# Mutating a minibinder against a calcium-binding protein from Roseicella aquatilis

The surface this binder covers is a row of short β-strands and their connecting loops, on a calcium-binding protein from Roseicella aquatilis. It offers an exposed strand edge and a face of aromatic, aliphatic and polar side chains.

Target sequence: MRADMANQTWTGTAGADLVNKSLSTDAWTMNGLAGNDTLYGGKGNDVINGGAGNDYIGGGAGYDTLSGGSGNDTIIASSGGSIIDGGSGRDRFLGGAGTDTFRFSNNSTSADGTGSDHVMGFTPGVDKIALFANSWNPGSSFEISQSSVNANLFYVKVFDEGHDWTDTIAVGVKSGDGAVTASDIIWA

Starting binder, 63 residues: MKIEIDDENNEAFIKFLAQILALMYKEFYGTDYKFEDGILYIKDPNGKILKFTKDEIYKKIED

The binder's first strand pairs with target L18 and N20, and the following loop runs past target K21 to S24. Its first helix lies across the face, from target Y40 and Y56 to L94 and M120.

All structures here are computed, and each verdict rests on a prediction of the interface, not on a measured affinity. Each variant is built from the best design so far and compared with it. Mutations are always in the binder, and target residues are labeled as such.

## I5S, Q19V and L23D

Provided I5S, Q19V and L23D are present together, the binder's predicted hold on the target stays about the same. S5 trades packing on target L18 and N20 for a hydrogen bond to N20. V19 covers target I76 and L94 as the glutamine does. D23 leaves target L94 and M120 to form a salt bridge with target R92. Polar gains may offset the lost packing, and the starting design stays in place.

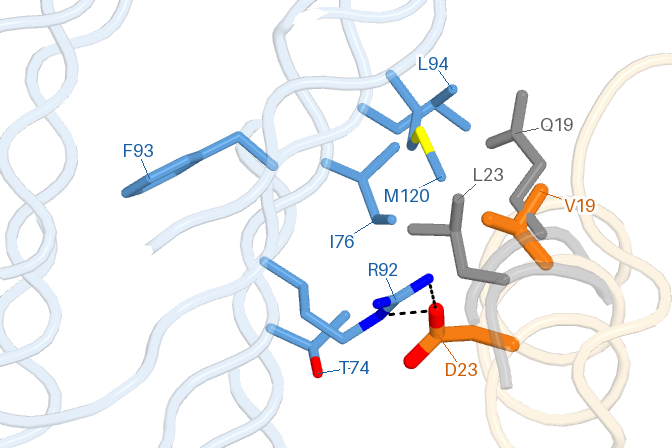
L23D and Q19V near target I76, R92, L94 and M120, with old side chains gray, new ones orange and target residues blue. Each close-up shows one of several predicted models, with close polar atoms joined by dashes; some don't hold up in repeat predictions, and the text doesn't count them.

## D6S, F16L and Y33H

Binding-wise, the D6S, F16L, Y33H variant is predicted to be severely impaired, and it has no reliable placement on the target. In the starting design, D6 hydrogen-bonds to the backbone of target S22, L23 and S24, while F16 rests on target T38, Y40, Y56, I57, G58 and I76. Shrinking either could be costly. Y33 only grazes target L94, making it a less likely cause.

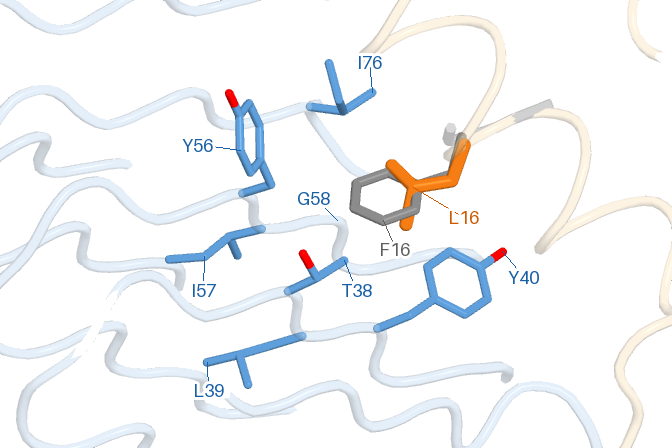
F16L with target T38, Y40, Y56 and I76.

## E4L, F16Q and L17R

When E4L, F16Q and L17R are modeled, the complex is greatly destabilized and its arrangement becomes uncertain. Leucine cannot reproduce the salt bridge from E4 to target K21, and glutamine puts a polar amide where a ring packs. L17 hardly reaches target T38, though arginine there might disturb the binder's own fold.

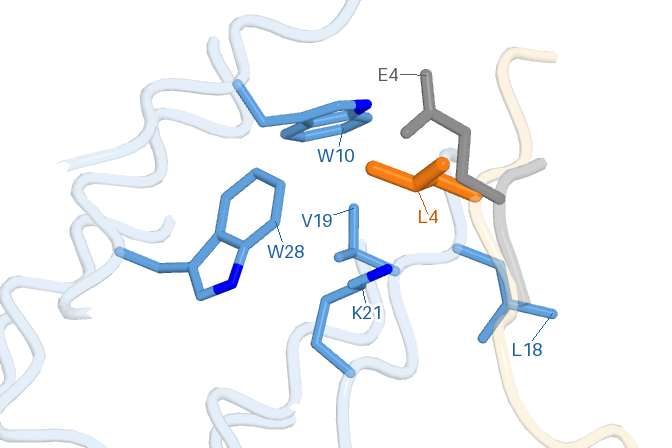
E4L with target W10, L18 and K21.

## I3T, A12E and F13M

The I3T, A12E, F13M variant should bind less tightly than the best design so far, according to the prediction. T3 still touches target L18, M13 still touches target N20 and Y40, and E12 adds packing on Y40. However, binder D6 and D7 lose hydrogen bonds to target S24 and N20, respectively, so the loop may sit less well.

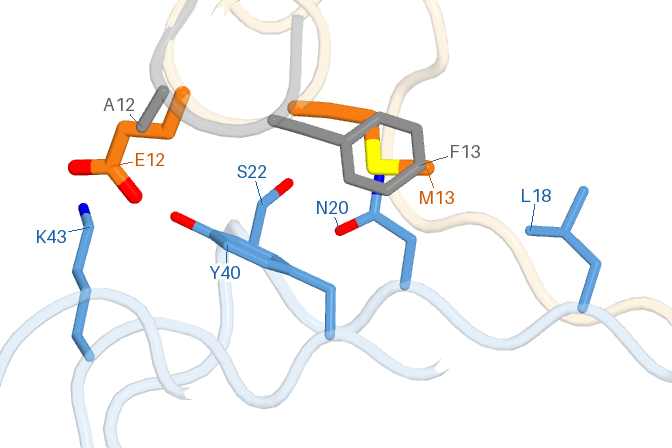
F13M and A12E with target N20 and Y40.

## I5E, Y29D and D63N

Judged against the best design so far, the I5E, Y29D, D63N variant has a much firmer predicted hold. E5 keeps the packing on target L18 and N20 and adds a hydrogen bond to N20: glutamate offers a nonpolar stem with a polar tip. Positions 29 and 63, previously without steady contacts, now engage, with D29 against target L94 and the N63 backbone hydrogen-bonded to target N36. None can be credited alone, and all three are carried forward.

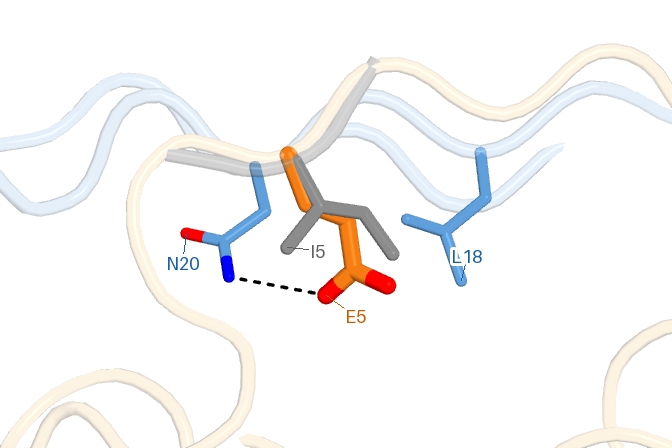
I5E with target L18 and N20.

## E4Q, F16M and D29H

With E4Q, F16M and D29H present, the hold is expected to loosen sharply, and no dependable complex emerges. Glutamine has the shape of E4 but lacks the charge to pair with target K21. Methionine is hydrophobic like F16 but lacks its flat, rigid ring. Either difference could matter, as could replacing D29 beside target L94.

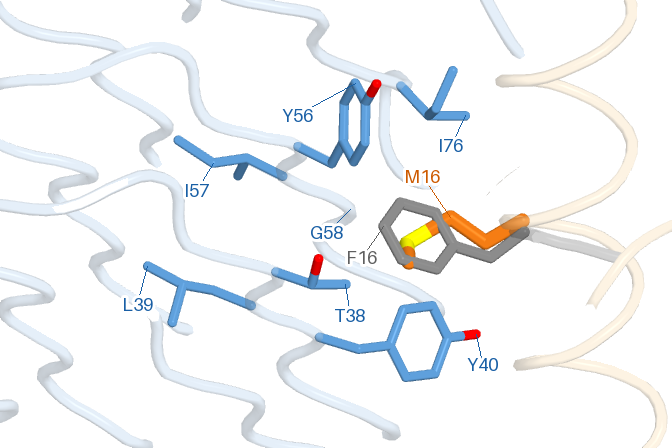
F16M with target Y40, Y56, G58 and I76.

## M1I, N10W and E27D

For M1I, N10W and E27D, predicted binding is heavily impaired. M1 packs on target A16, D17 and L18, whereas I1 only brushes A16. The bulky W10 of the binder loses the asparagine's packing on target S22, and binder E5 and D7 lose hydrogen bonds to target N20. D27 keeps the salt bridge to target R92 but drops the hydrogen bond to target H118.

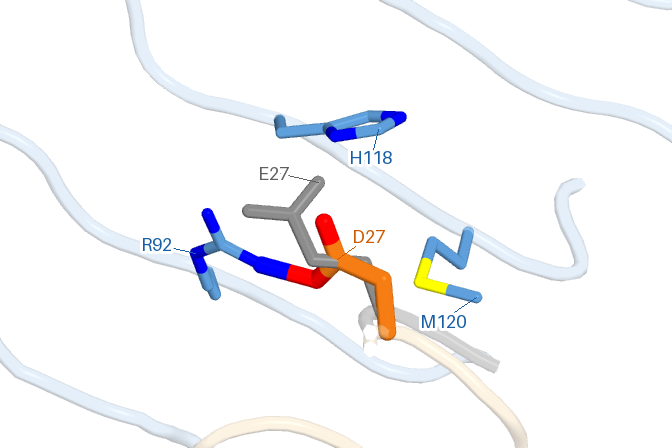
E27D with target R92, H118 and M120.

## D7F, E27W and E62D

Modeling D7F, E27W and E62D gives a far less stable complex. F7 preserves the backbone hydrogen bond to target N20, yet its neighbor D6 loses its bonds to target L23 and S24, perhaps because the ring shifts the loop. W27 gives up target R92 and H118 and finds no lasting partner. Position 62 stays marginal with either acid.

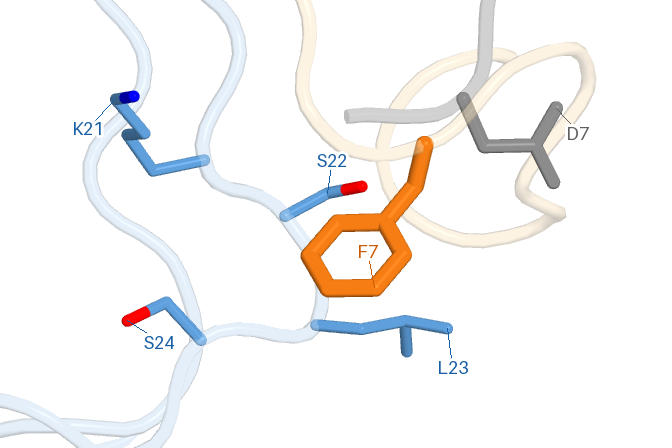
D7F with target K21, S22, L23 and S24.

## E5Y, Q19F and I61W

The E5Y, Q19F, I61W variant is expected to bind much less tightly than the best design so far. Y5 packs on target L18 and N20 but lacks the glutamate's hydrogen bond. F19 keeps target I76 and L94, while W61 keeps target Y56 and loses T38. These larger rings reach no new partners, although such modest contact changes do not explain so large a drop.

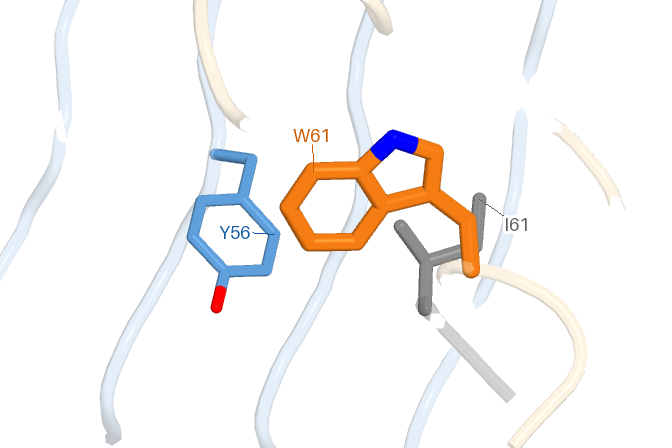
I61W with target Y56, with the old binder laid onto the new pose.

## Q19Y, G38E and I61T

Against the best design so far, Q19Y, G38E and I61T give a firmer computed hold, and all three are carried forward. Y19 lies on target I76 and L94, a hydrophobic patch that plausibly suits a ring, though F19 does not rescue the previous variant. E38 has no steady target contact, and T61 withdraws from target T38 and most of its contact with Y56. Elsewhere, binder D6 gains a salt bridge to target K21. The gain may come partly from the binder settling differently.

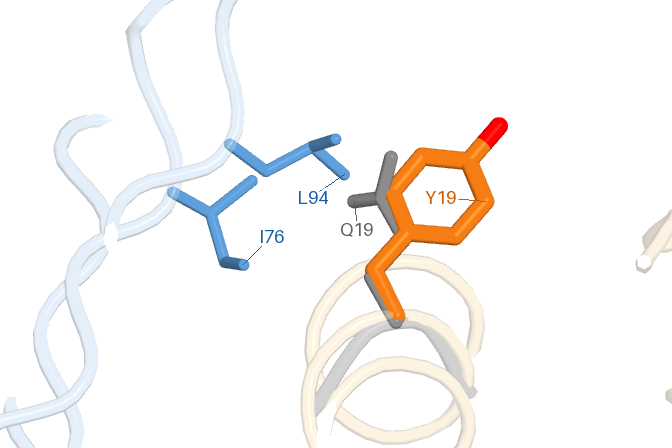
Q19Y with target I76 and L94.

## N10S, Y25N and E27D

Once N10S, Y25N and E27D are present, the predicted hold loosens greatly. S10 replaces packing on target S22 with a hydrogen bond. Position 25 has no steady contact before or after, and E27 by now only skims target R92. The notable losses are indirect: binder M24 leaves target Y56, and binder F28 leaves target H118 and L153. Y25 may help support this end of the helix.

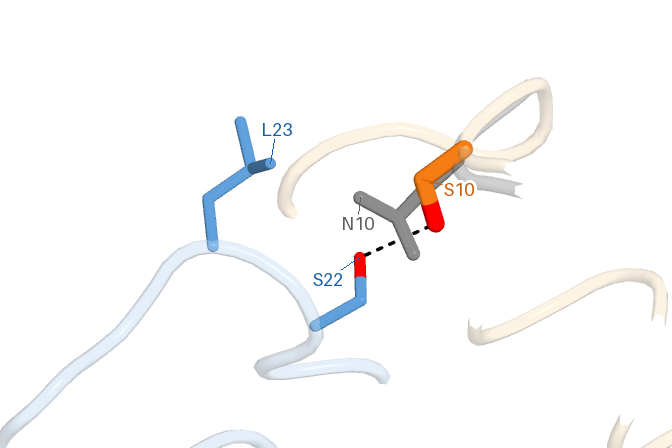
N10S with target S22 and L23.

## E4D, L23P and K26R

In binding terms, the E4D, L23P, K26R variant is computed to be badly impaired. D4 retains the strand pairing and the salt bridge to target K21, while R26 loses the lysine's contact with target M120. P23 abandons the leucine's packing on target T74, L94 and M120. Proline cannot donate a helical backbone hydrogen bond, and a distorted helix would explain why binder I20 and M24 also lose packing.

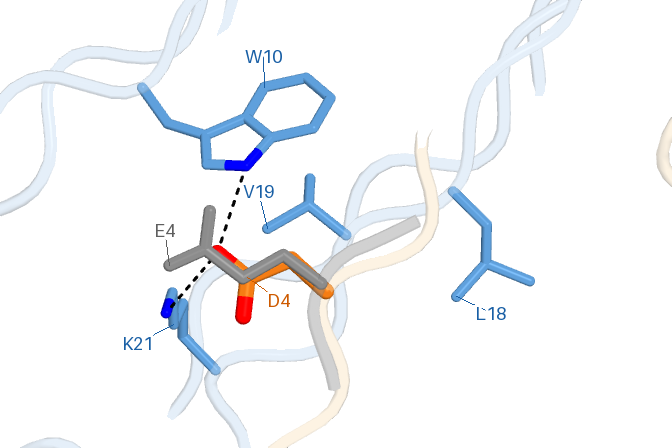
E4D with target W10, L18 and K21.

## E4R, F13V and F28Y

When E4R, F13V and F28Y are modeled, the complex is strongly destabilized, with no trustworthy binding position. R4 puts a positive charge where glutamate pairs with target K21. Valine has less reach than F13 toward target N20 and Y40. Y28 adds a hydroxyl to a ring that packs against target H118, M120, L153, A170 and G172. Any of these could contribute.

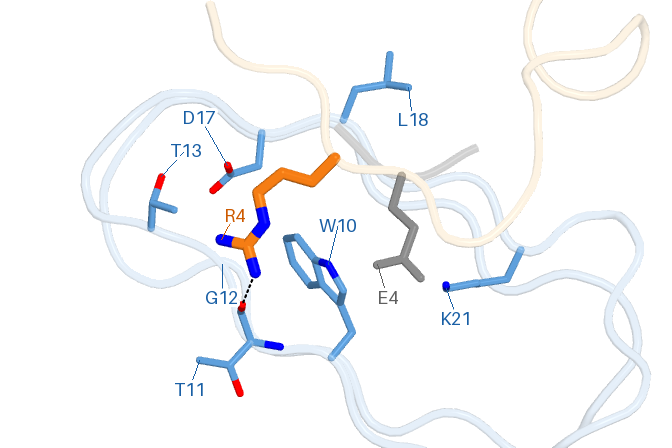
E4R with target W10, D17, L18 and K21.

## A12S, L23F and F28Y

The A12S, L23F, F28Y variant should, by prediction, bind less tightly than the best design so far. S12 gains hydrogen bonding to target Y40, and F23 spreads beyond the leucine's footprint onto target I76 and F93. Y28, however, loses all the steady contacts of F28. The hydroxyl may fit poorly, or the larger F23 may displace it; either way, local gains do not ensure a better interface.

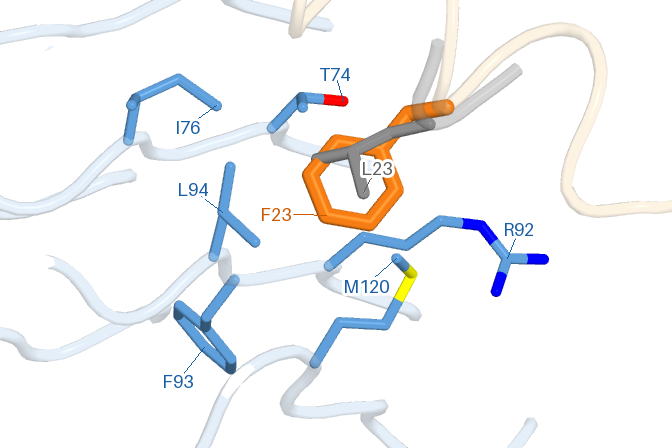
L23F with target T74, I76, R92, F93, L94 and M120.

## D6P, M24W and F28Y

Compared with the best design so far, D6P, M24W and F28Y leave a far looser modeled hold. P6 has neither a backbone NH nor a carboxylate, and it loses the hydrogen bonds to target N20, S22, L23 and S24 and the salt bridge to K21. W24 adds contacts with target T74 and R92, while Y28 bonds to target H118 and N150 but leaves M120 and L153. The dismantled network at position 6 is the likeliest cost.

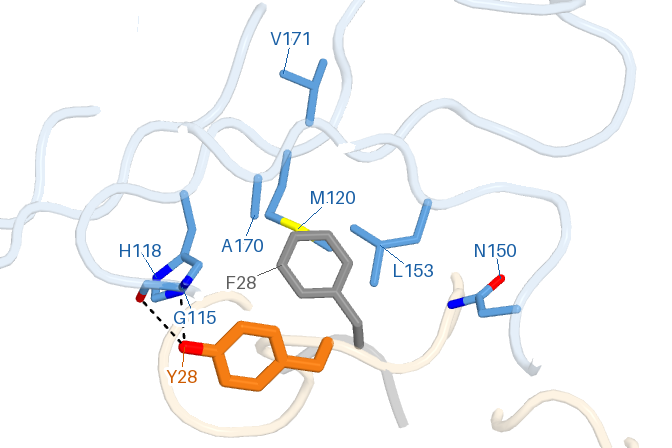
F28Y with target H118, M120, N150 and L153.

## E5K, E8A and F13L

Provided E5K, E8A and F13L are present, the hold is predicted to loosen a great deal. K5 makes only glancing contact with target L18 and N20, where glutamate packs. A8 moves onto target N20, but L13 no longer reaches target Y40, giving up an aromatic pairing. Binder D6 and D7 again lose hydrogen bonds, suggesting that this loop depends on its neighbors.

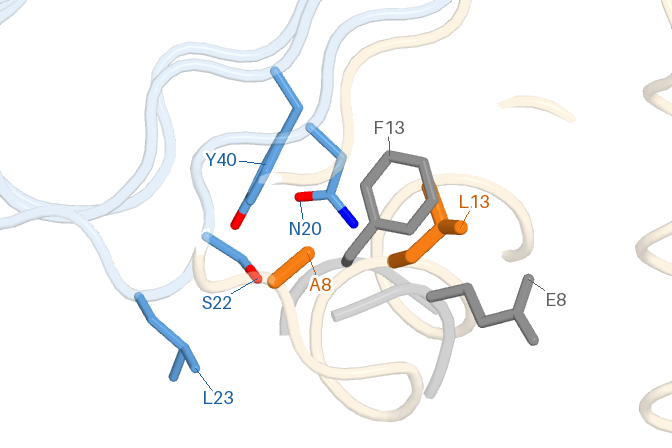
F13L and E8A with target N20, S22 and Y40.

## F16I, F28V and N63K

Binding of the F16I, F28V, N63K variant is predicted to be severely impaired, and its position on the target is unresolved. Two flat rings become smaller, β-branched side chains. N63, which by now hydrogen-bonds to target N36, D37 and T38 and packs on target Y56, becomes a long cation unlikely to reproduce that fit.

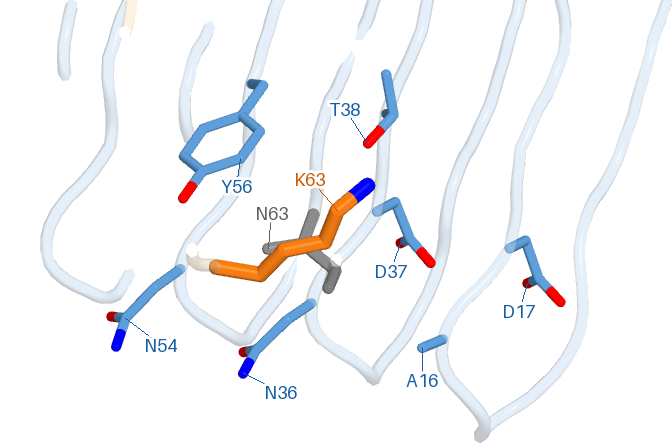
N63K with target N36, D37, T38 and Y56, with the variant laid onto the earlier design's pose.

## M1R, K26P and E27D

When M1R, K26P and E27D are modeled, the complex is stabilized, and all three are kept. R1 replaces packing on target A16 with a hydrogen bond to its backbone. P26 and D27 make no steady contacts, and binder F28 loses target H118, L153 and A170, so the contacts explain little of the gain. Proline may usefully stiffen this loop. E27D also appears in two much poorer variants, which shows why a group's outcome cannot be assigned to each member.

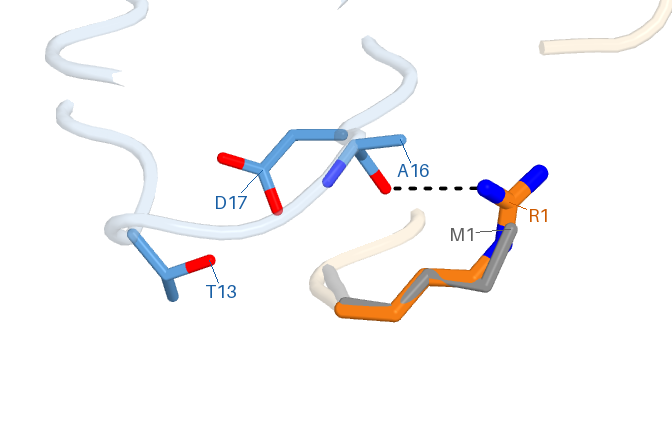
M1R with target T13, A16 and D17.

## The resulting design

This last variant is the best overall, with a confidently modeled interface and far better predicted binding than the start. It carries M1R, I5E, Q19Y, K26P, E27D, Y29D, G38E, I61T and D63N.

Final sequence: RKIEEDDENNEAFIKFLAYILALMYPDFDGTDYKFEDEILYIKDPNGKILKFTKDEIYKKTEN

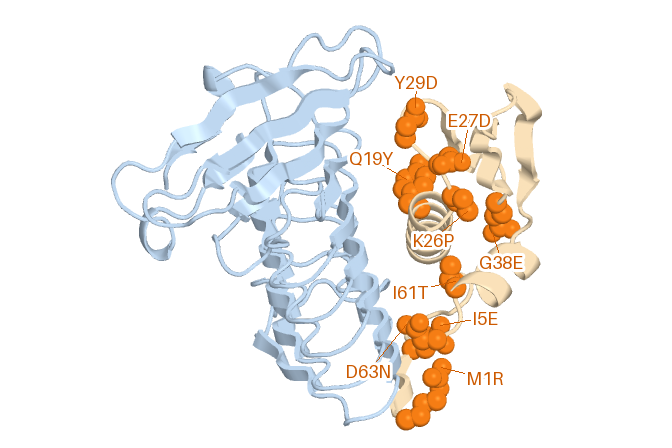
The whole final complex, with the target pale blue, the binder pale orange and side chains that differ from the start as orange spheres.

## What this target wants from a binder

Because mutations come in groups, these preferences are inferences. At the strand edge, the predictions favor backbone pairing from binder positions 2, 4 and 6 to target L18 and N20, with acidic side chains at 4 to 6. E4 pairs with target K21, E5 lies along target L18 and N20, and D6 grips the backbone of target S22 to S24.

Across the face, they favor aromatic and aliphatic packing: F13 on target Y40, F16 between target Y40, Y56 and I76, and Y19, I20 and L23 over target T74, I76 and L94. Every variant that replaces F16 loses a reliable placement. At the margins, they favor F28 against target M120 and a small polar amide, N63, beside target N36 to T38.

The predictions argue against replacing E4, D6, F13, F16 or F28, against proline at 6 or within the helix at 23, and against adding bulk merely to gain contacts.